Mutating a minibinder against a DinB-like protein

The target is a DinB-like domain-containing protein from Propionibacteriaceae.

Target sequence: MNAIDLMQDCFVRVSDTLPHLLDGLSGDDLLWRPGPKANPMAWLVWHISRCEDSELDALTDIPQAWGQGWQQKFALPYPPEDGGYGQTNEQVAAFNVSDPDLLLGYFYAASARAAKVLEQERAKDLDRIVDTNWNPPVKAGTRLVSVANDITQHLGALGYVRGLVETR

Starting binder sequence: SDDDEAKTKLVIKAPRKAHEILKAAVMERLSDDDADEELLEEYEELIDKLMELVEKVSDDEEAYEELKELVEELENN

Backbone model:
């Protein structure tokens, strides 16, 4: 078992768990916000997908799934590049995609791209620098860990909001 | 339209099938036995094919028919 095997397992745990968190919920459930500053489940699913899709760009020339038809299918009132990071409450409130099949379709597409990026990393040096916009500069292995950690944290938030939906 | 609805269903189904194959590939690598590299190569090729066809389905009728047949084949196995 090598580092890429471990990273693949981490990503698959997210992609195996996330779809089940949407089971049995309506579009109204998925857009419900627990409070005026809280993110709804639908936004969290999209945000997880955007993080997994965009944050790997430093590692690969494979185009983001978002730009391969999914952005147009979502038709969000956001700039094309927006992944939700640092959005205002008004921007979150404007999120209007509630179809679980559409949300999961993009999530699966982003996950498939991530898996291909990880497979390509088997032949590459994980100590190579991939992002010089930070101090210290970001290594490939560090970026992989950061992405896995980021999507896992948001998966935890998604699960918590599911519990709130069920008890509201 | 009916044709657009059918293409939308495939665009959603095919990534789900690619995910099922990806999970199988990860489990094969994590097994206690030596991984079957030929099987893993076949899984990778199937994932790549599914995602390539998904990208083309709205603009290429041949890609749509091929994706439809591939998803149907995977659903029956």
């Amino acid at each position: 078992m090598n580092a890429i095997d471990l990273m693949q397992d981490c990503f698959v745990r997210v992609s195996d768990t996330l779809p089940h968190l949407l089971d049995g919920l309506s579009g109204d459930d998925l857009l419900w916000r627990p409070g005026p500053k809280a993110n709804p489940m639908a936004w969290l699913v999209w945000h997880i997908s955007r993080c997994e899709d965009s944050e790997l760009d430093a590692l690969t020339d494979i185009p983001q799934a978002w730009g391969q038809g999914w952005q147009q299918k979502f038709a969000l009132p956001y700039p094309p590049e927006d992944g939700g990071y640092g959005q205002t409450n008004e921007q979150v409130a404007a999120f209007n995609v509630s179809d679980p099949d559409l949300l999961l379709g993009y999530f699966y597409a982003a996950s498939a791209r991530a898996a291909k990026v990880l497979e390509q990393e088997r032949a590459k040096d994980l100590d190579r620098i991939v992002d010089t916009n930070w101090n210290p500069p970001v290594k490939a292995g560090t970026r992989l860990v950061s992405v896995a950690n980021d999507i896992t944290q948001h998966l935890g938030a998604l699960g918590y909001v599911r519990g709130l939906v069920e008890t509201r | 339209s009916d044709d657009d609805e059918a293409k939308t269903k495939l665009v959603i189904k095919a990534p789900r099938k690619a995910h099922e194959i990806l999970k199988a590939a990860v489990m094969e690598r994590l097994s206690d036995d030596d991984a079957d590299e030929e099987l893993l190569e076949e899984y990778e090729e199937l994932i790549d094919k599914l995602m390539e066809l998904v990208e083309k389905v709205s603009d290429d009728e041949e890609a749509y028919e091929e994706l439809k047949e591939l998803v149907e084949e995977l659903e029956n196995n």

All structures and binding effects here are computed predictions, not measurements.

With the starting binder as the baseline, is L22F+R29L+D48T a predicted gain, loss or neutral change in binding? A loss. In the baseline, binder L22 rests on target V12 and A115, binder R29 lies against target R122, and binder D48 forms a salt bridge with target K116. The mutant cannot be placed on the target with confidence. It adds bulk at one site and removes charge at the other two, and any of these changes could be responsible.

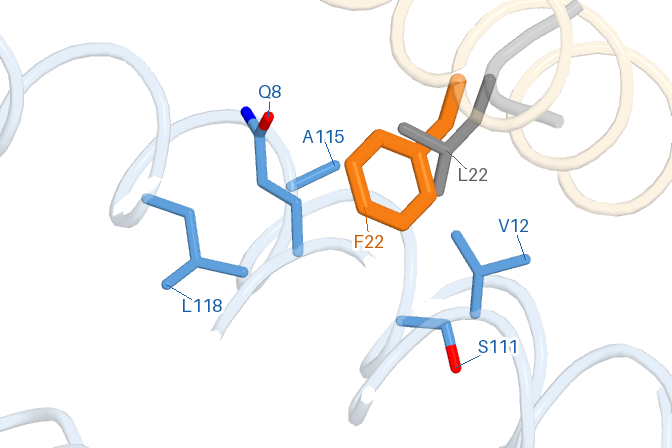
L22F near target V12, S111 and A115, with the old side chain in gray, the new one in orange and target residues in blue. In every panel, a dashed line is a polar contact in that particular model; the text follows the consensus of the predictions, so the two can differ.

Is E55D expected to help, hurt or be neutral? Neutral. Binder E55, on the second helix, only grazes target Q68, and the shorter aspartate does the same with the same charge. So marginal a contact probably has little to lose, and the baseline stays.

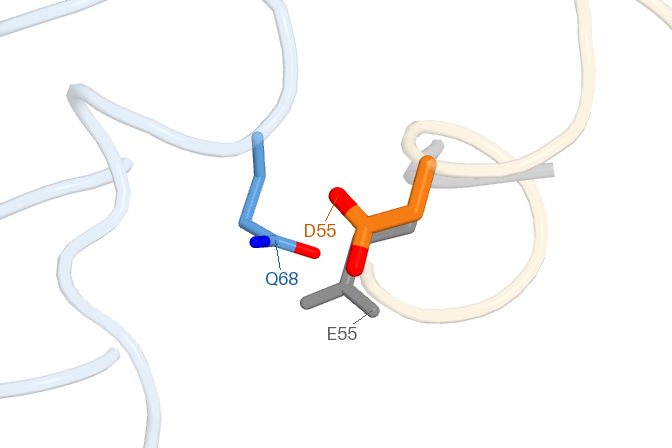
E55D beside target Q68.

Is the P15Y+R16Y+R29W mutant predicted to bind more strongly? No, it appears to bind more weakly. On the baseline's first helix, P15 sits against target Y108 and A109, while R16 touches target Y108 and pairs with target D101. No reliable binding arrangement emerges once these two and R29 become aromatic. The large rings may crowd the interface, but their effects cannot be separated.

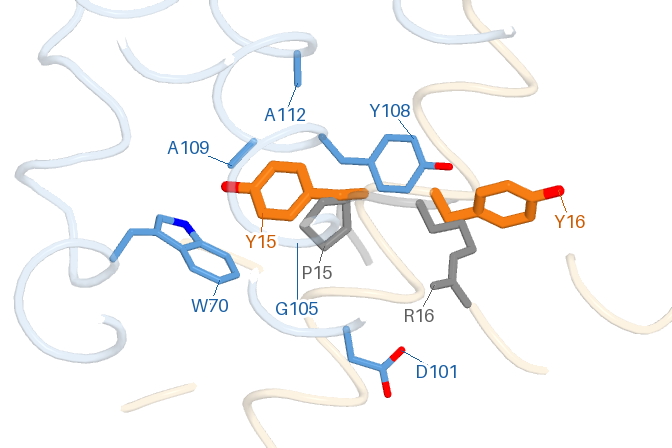
P15Y+R16Y near target D101, G105, Y108 and A109.

Does K23L undermine what the baseline does well? Yes, it is predicted to weaken binding. Binder K23 lies along target V12 and D16 and forms a salt bridge with the latter. Leucine could offer a nonpolar surface to the valine but has no charge for the aspartate. The mutant's position on the target becomes uncertain, which suggests that this charge pair helps hold the first helix in place.

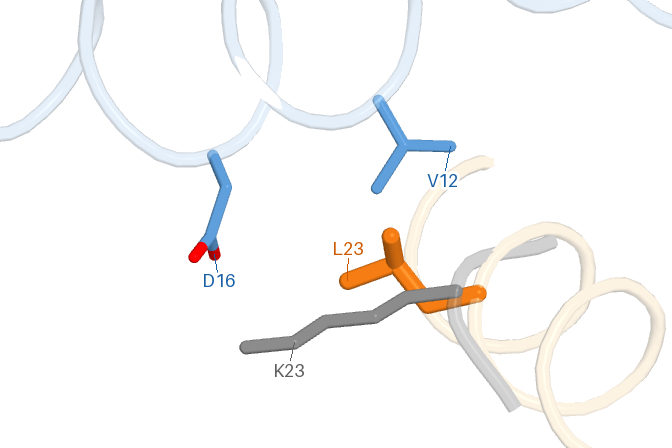
K23L with target V12 and D16.

Does the R29K mutant bind more tightly than the baseline in the model? No, predicted binding is weaker, and no dependable docked structure results. Binder R29 packs against target R122 despite their shared positive charge, and lysine keeps that charge. The difference may lie in arginine's flat guanidinium group, which can stack on another arginine as lysine's amine cannot.

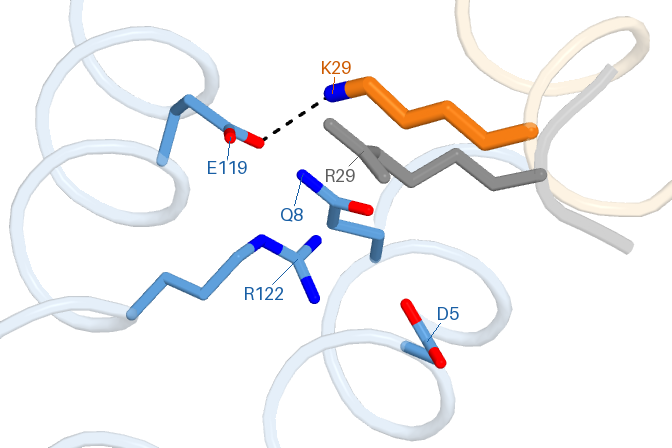
R29K near target E119 and R122.

How does M51W alter the modelled interaction? It diminishes it. Binder M51 reaches from the second helix to target A109 and A112. Alanines leave a shallow surface close to the target's backbone, which a flexible methionine can follow. A rigid tryptophan may be too bulky there, although the mutant's placement is too uncertain to show a clash.

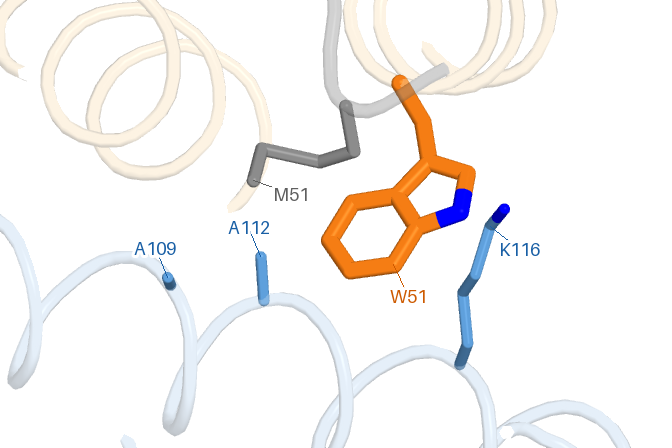
M51W facing target A109, A112 and K116.

Is R29Y a gain, a loss or neutral for predicted binding? A loss, again with no trustworthy model of the complex. Tyrosine removes the like-charge pairing of binder R29 with target R122 and could in principle stack on that arginine, yet it fares worse. Since lysine also falls short, the position seems to favor arginine's combination of reach, shape and charge.

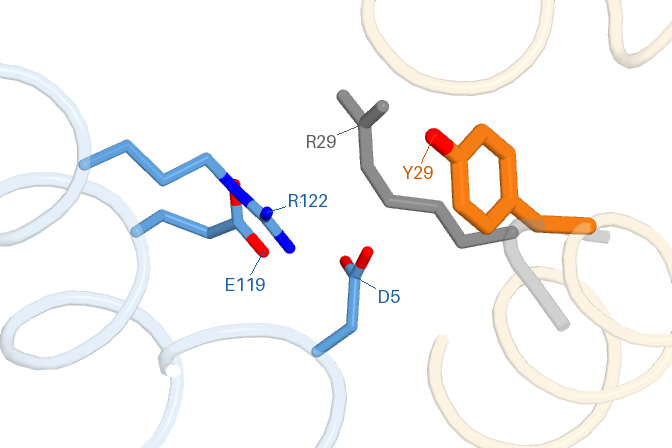
R29Y laid onto the baseline's pose, near target D5, E119 and R122.

Should R16M help, hurt or be neutral, according to the prediction? Neutral. Methionine gives up the salt bridge from binder R16 to target D101 but still lies against target Y108. That suggests the salt bridge matters little, unlike the one at binder position 23. The baseline remains the starting binder.

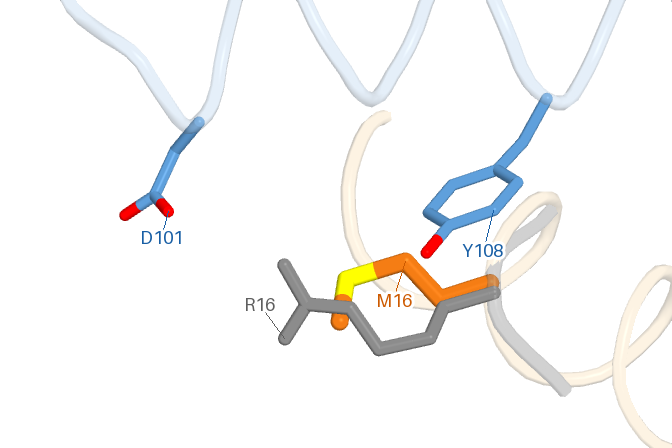
R16M with target D101 and Y108.

Is the P15L mutant predicted to bind more strongly? Yes, much more strongly. Binder L15 contacts target Y108 and A109, just as proline does, so the identity of its partners does not explain the gain. Leucine probably covers this nonpolar patch more fully, and it restores a backbone hydrogen bond donor that proline denies the helix. Elsewhere, binder R29 gains a salt bridge with target E119, binder E44 comes near that same like-charged glutamate, and binder V11 leaves target K73. P15L enters the baseline.

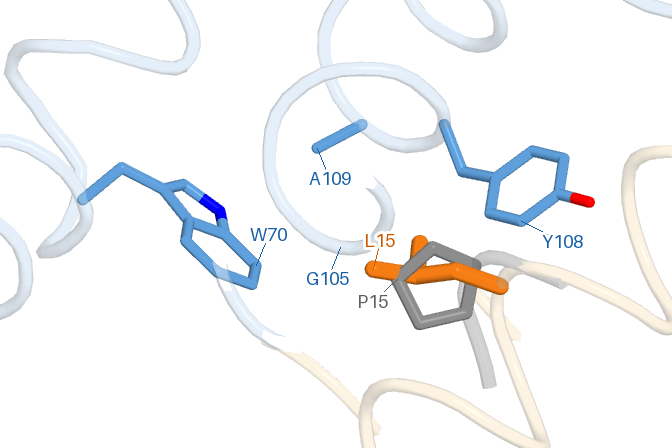
P15L near target W70, G105, Y108 and A109.

Does I12N+L15T+L22F undermine the baseline's predicted binding? Yes, severely. Binder I12 packs against target D101 and G105, L15 against target Y108 and A109, and L22 against target V12 and A115. The mutant makes the first two polar and enlarges the third, and it has no convincing placement on the target. Lost nonpolar packing is a plausible cause, but L22F appears in an earlier weakened mutant too, so the blame cannot be assigned.

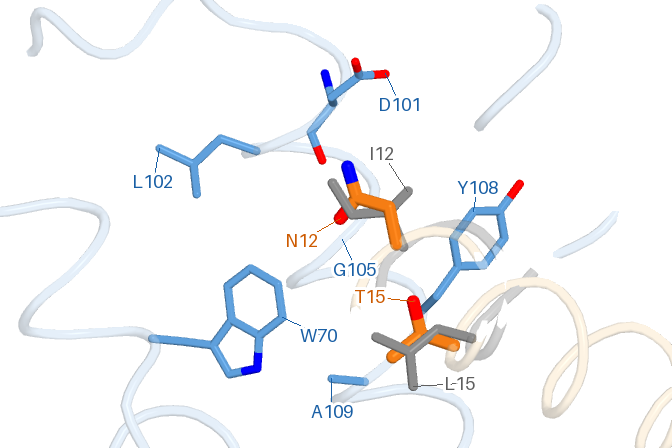
I12N+L15T near target D101, G105, Y108 and A109.

Does the H19N mutant bind more tightly than the baseline in the model? Yes, far more tightly. Binder H19 hydrogen bonds to target S15 and touches target D16 and Y108. Asparagine keeps the contact with Y108 but hydrogen bonds instead to that residue's backbone and to target S111. Its compact amide can both donate and accept, and it apparently fits these partners better than the histidine ring fits S15. Binder R29 loses its salt bridge to target E119, while binder E44 moves away from that glutamate. H19N joins P15L in the baseline.

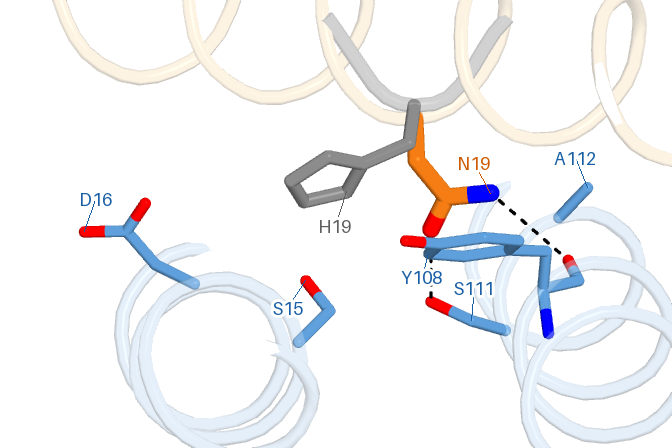
H19N among target S15, D16, Y108 and S111.

How does R16K+L22T+M27A alter the predicted interaction? It enhances it. By now binder R16 contacts only target Y108, and binder L22 only target A115, and lysine and threonine keep those partners. Binder position 27 makes no lasting contact as either methionine or alanine. Elsewhere, binder I12 reaches target Y108 and binder R29 regains its salt bridge with target E119. Smaller side chains may let the helix settle better, but no single mutation can take the credit. All three are carried into the baseline.

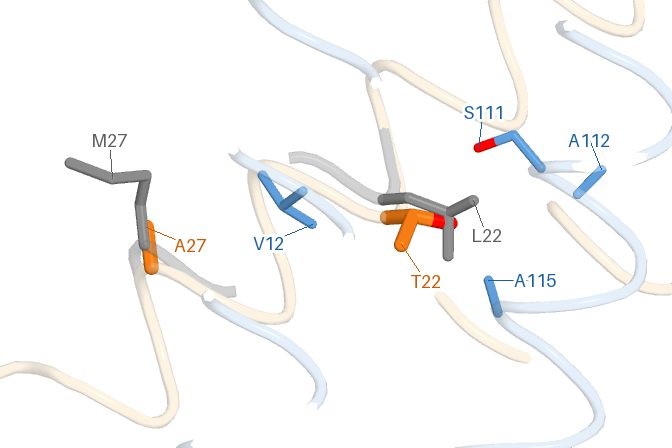
L22T+M27A, with target V12, S111, A112 and A115.

Is L15V+N19S+D48K a predicted gain, loss or neutral change? A large loss. Binder V15 still touches target Y108 and A109 and adds G105, but the shorter S19 makes neither of asparagine's hydrogen bonds. Binder K48 reverses the charge that paired with target K116 and loses steady contact with the target. Binder V11 and I12 now meet target W70, I12 leaves target Y108, and binder K23 hydrogen bonds to the backbone of target S15. These new contacts evidently do not compensate. The missing hydrogen bonds and salt bridge are likely causes, though neither is tested alone.

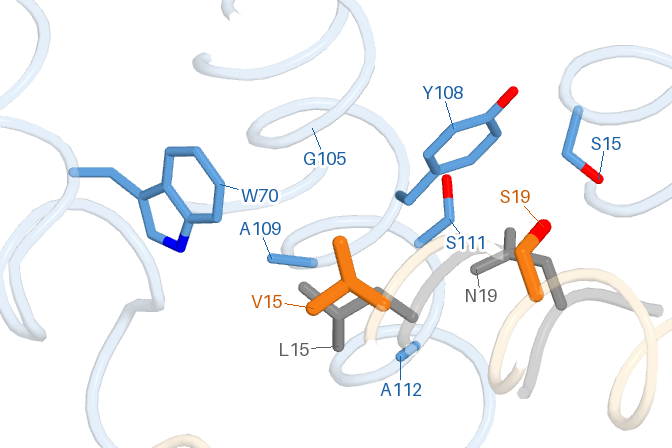
L15V+N19S near target G105, Y108, A109 and S111.

Is A18R expected to help, hurt or be neutral? It hurts. Binder A18 has no steady partner, whereas arginine reaches target A112, and binder I12 picks up target W70. However, binder N19 loses its packing on target Y108 and its hydrogen bond to target S111, and binder T22 comes away from target A115. The long side chain seems to gain its contact by displacing more useful neighbors.

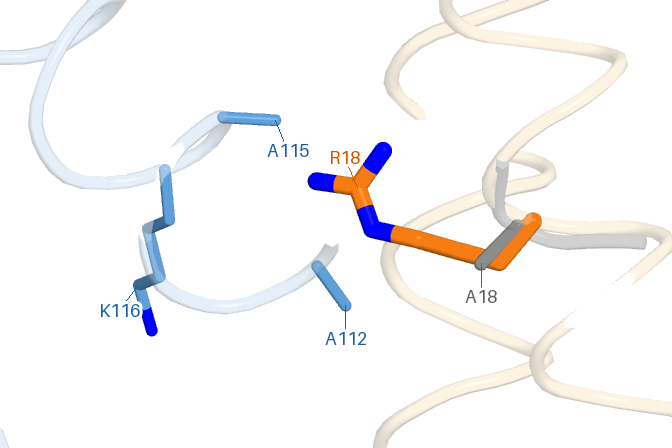
A18R near target A112, A115 and K116.

Is the T8F mutant predicted to bind more strongly? No, it appears comparable. Binder T8, early in the first helix, touches target K73. Phenylalanine extends this to target W70, D101 and L102, and binder K9 gains a salt bridge with target D101. The contacts do not explain why this broader interface brings no clear benefit. The baseline keeps threonine.

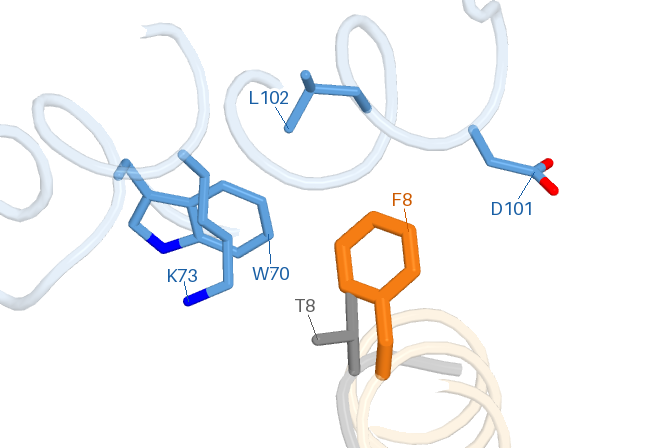
T8F among target W70, K73, D101 and L102.

The best design is therefore P15L+R16K+H19N+L22T+M27A. It is predicted to bind far better than the starting binder, with a confidently modelled interface.

Final binder sequence: SDDDEAKTKLVIKALKKANEITKAAVAERLSDDDADEELLEEYEELIDKLMELVEKVSDDEEAYEELKELVEELENN

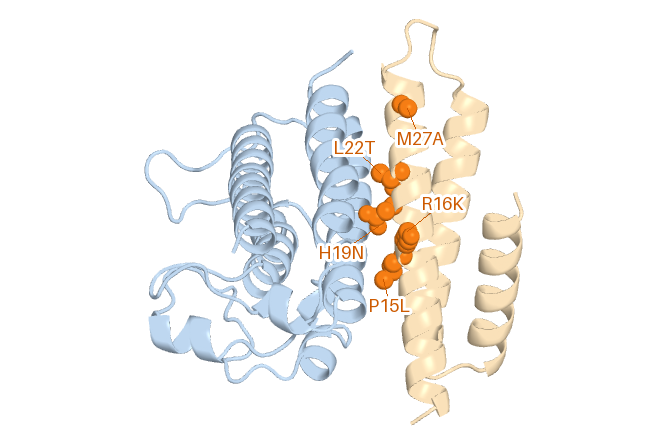
The final complex, with the target in pale blue, the binder in pale orange and side chains that differ from the start as orange spheres.

The predictions favor a binder whose first helix fits closely around target Y108. The clearest preferences are leucine at binder position 15, covering target Y108 and A109, and asparagine at 19, hydrogen bonding to target S111 and the Y108 backbone. Binder I12 and K16 add packing on that tyrosine, though position 16 seems not to need a charge. Modest side chains appear to suit the target's alanines, with binder T22 on A115, M51 on A112, and position 18 left small.

Farther along, the predictions favor lysine at binder position 23 for target D16, and arginine at 29 beside target E119 and R122. Binder V26 and L30 cover the target's N-terminal stretch and are untested. Aspartate at binder position 48 is worth keeping for target K116, though it is changed only alongside other mutations. The changes to avoid are added bulk at 18 or 51, loss of the charge at 23, replacement of R29 and, less certainly, aromatic rings at 15 or 22. A larger ring at 8 or a shorter acid at 55 offers no clear predicted gain.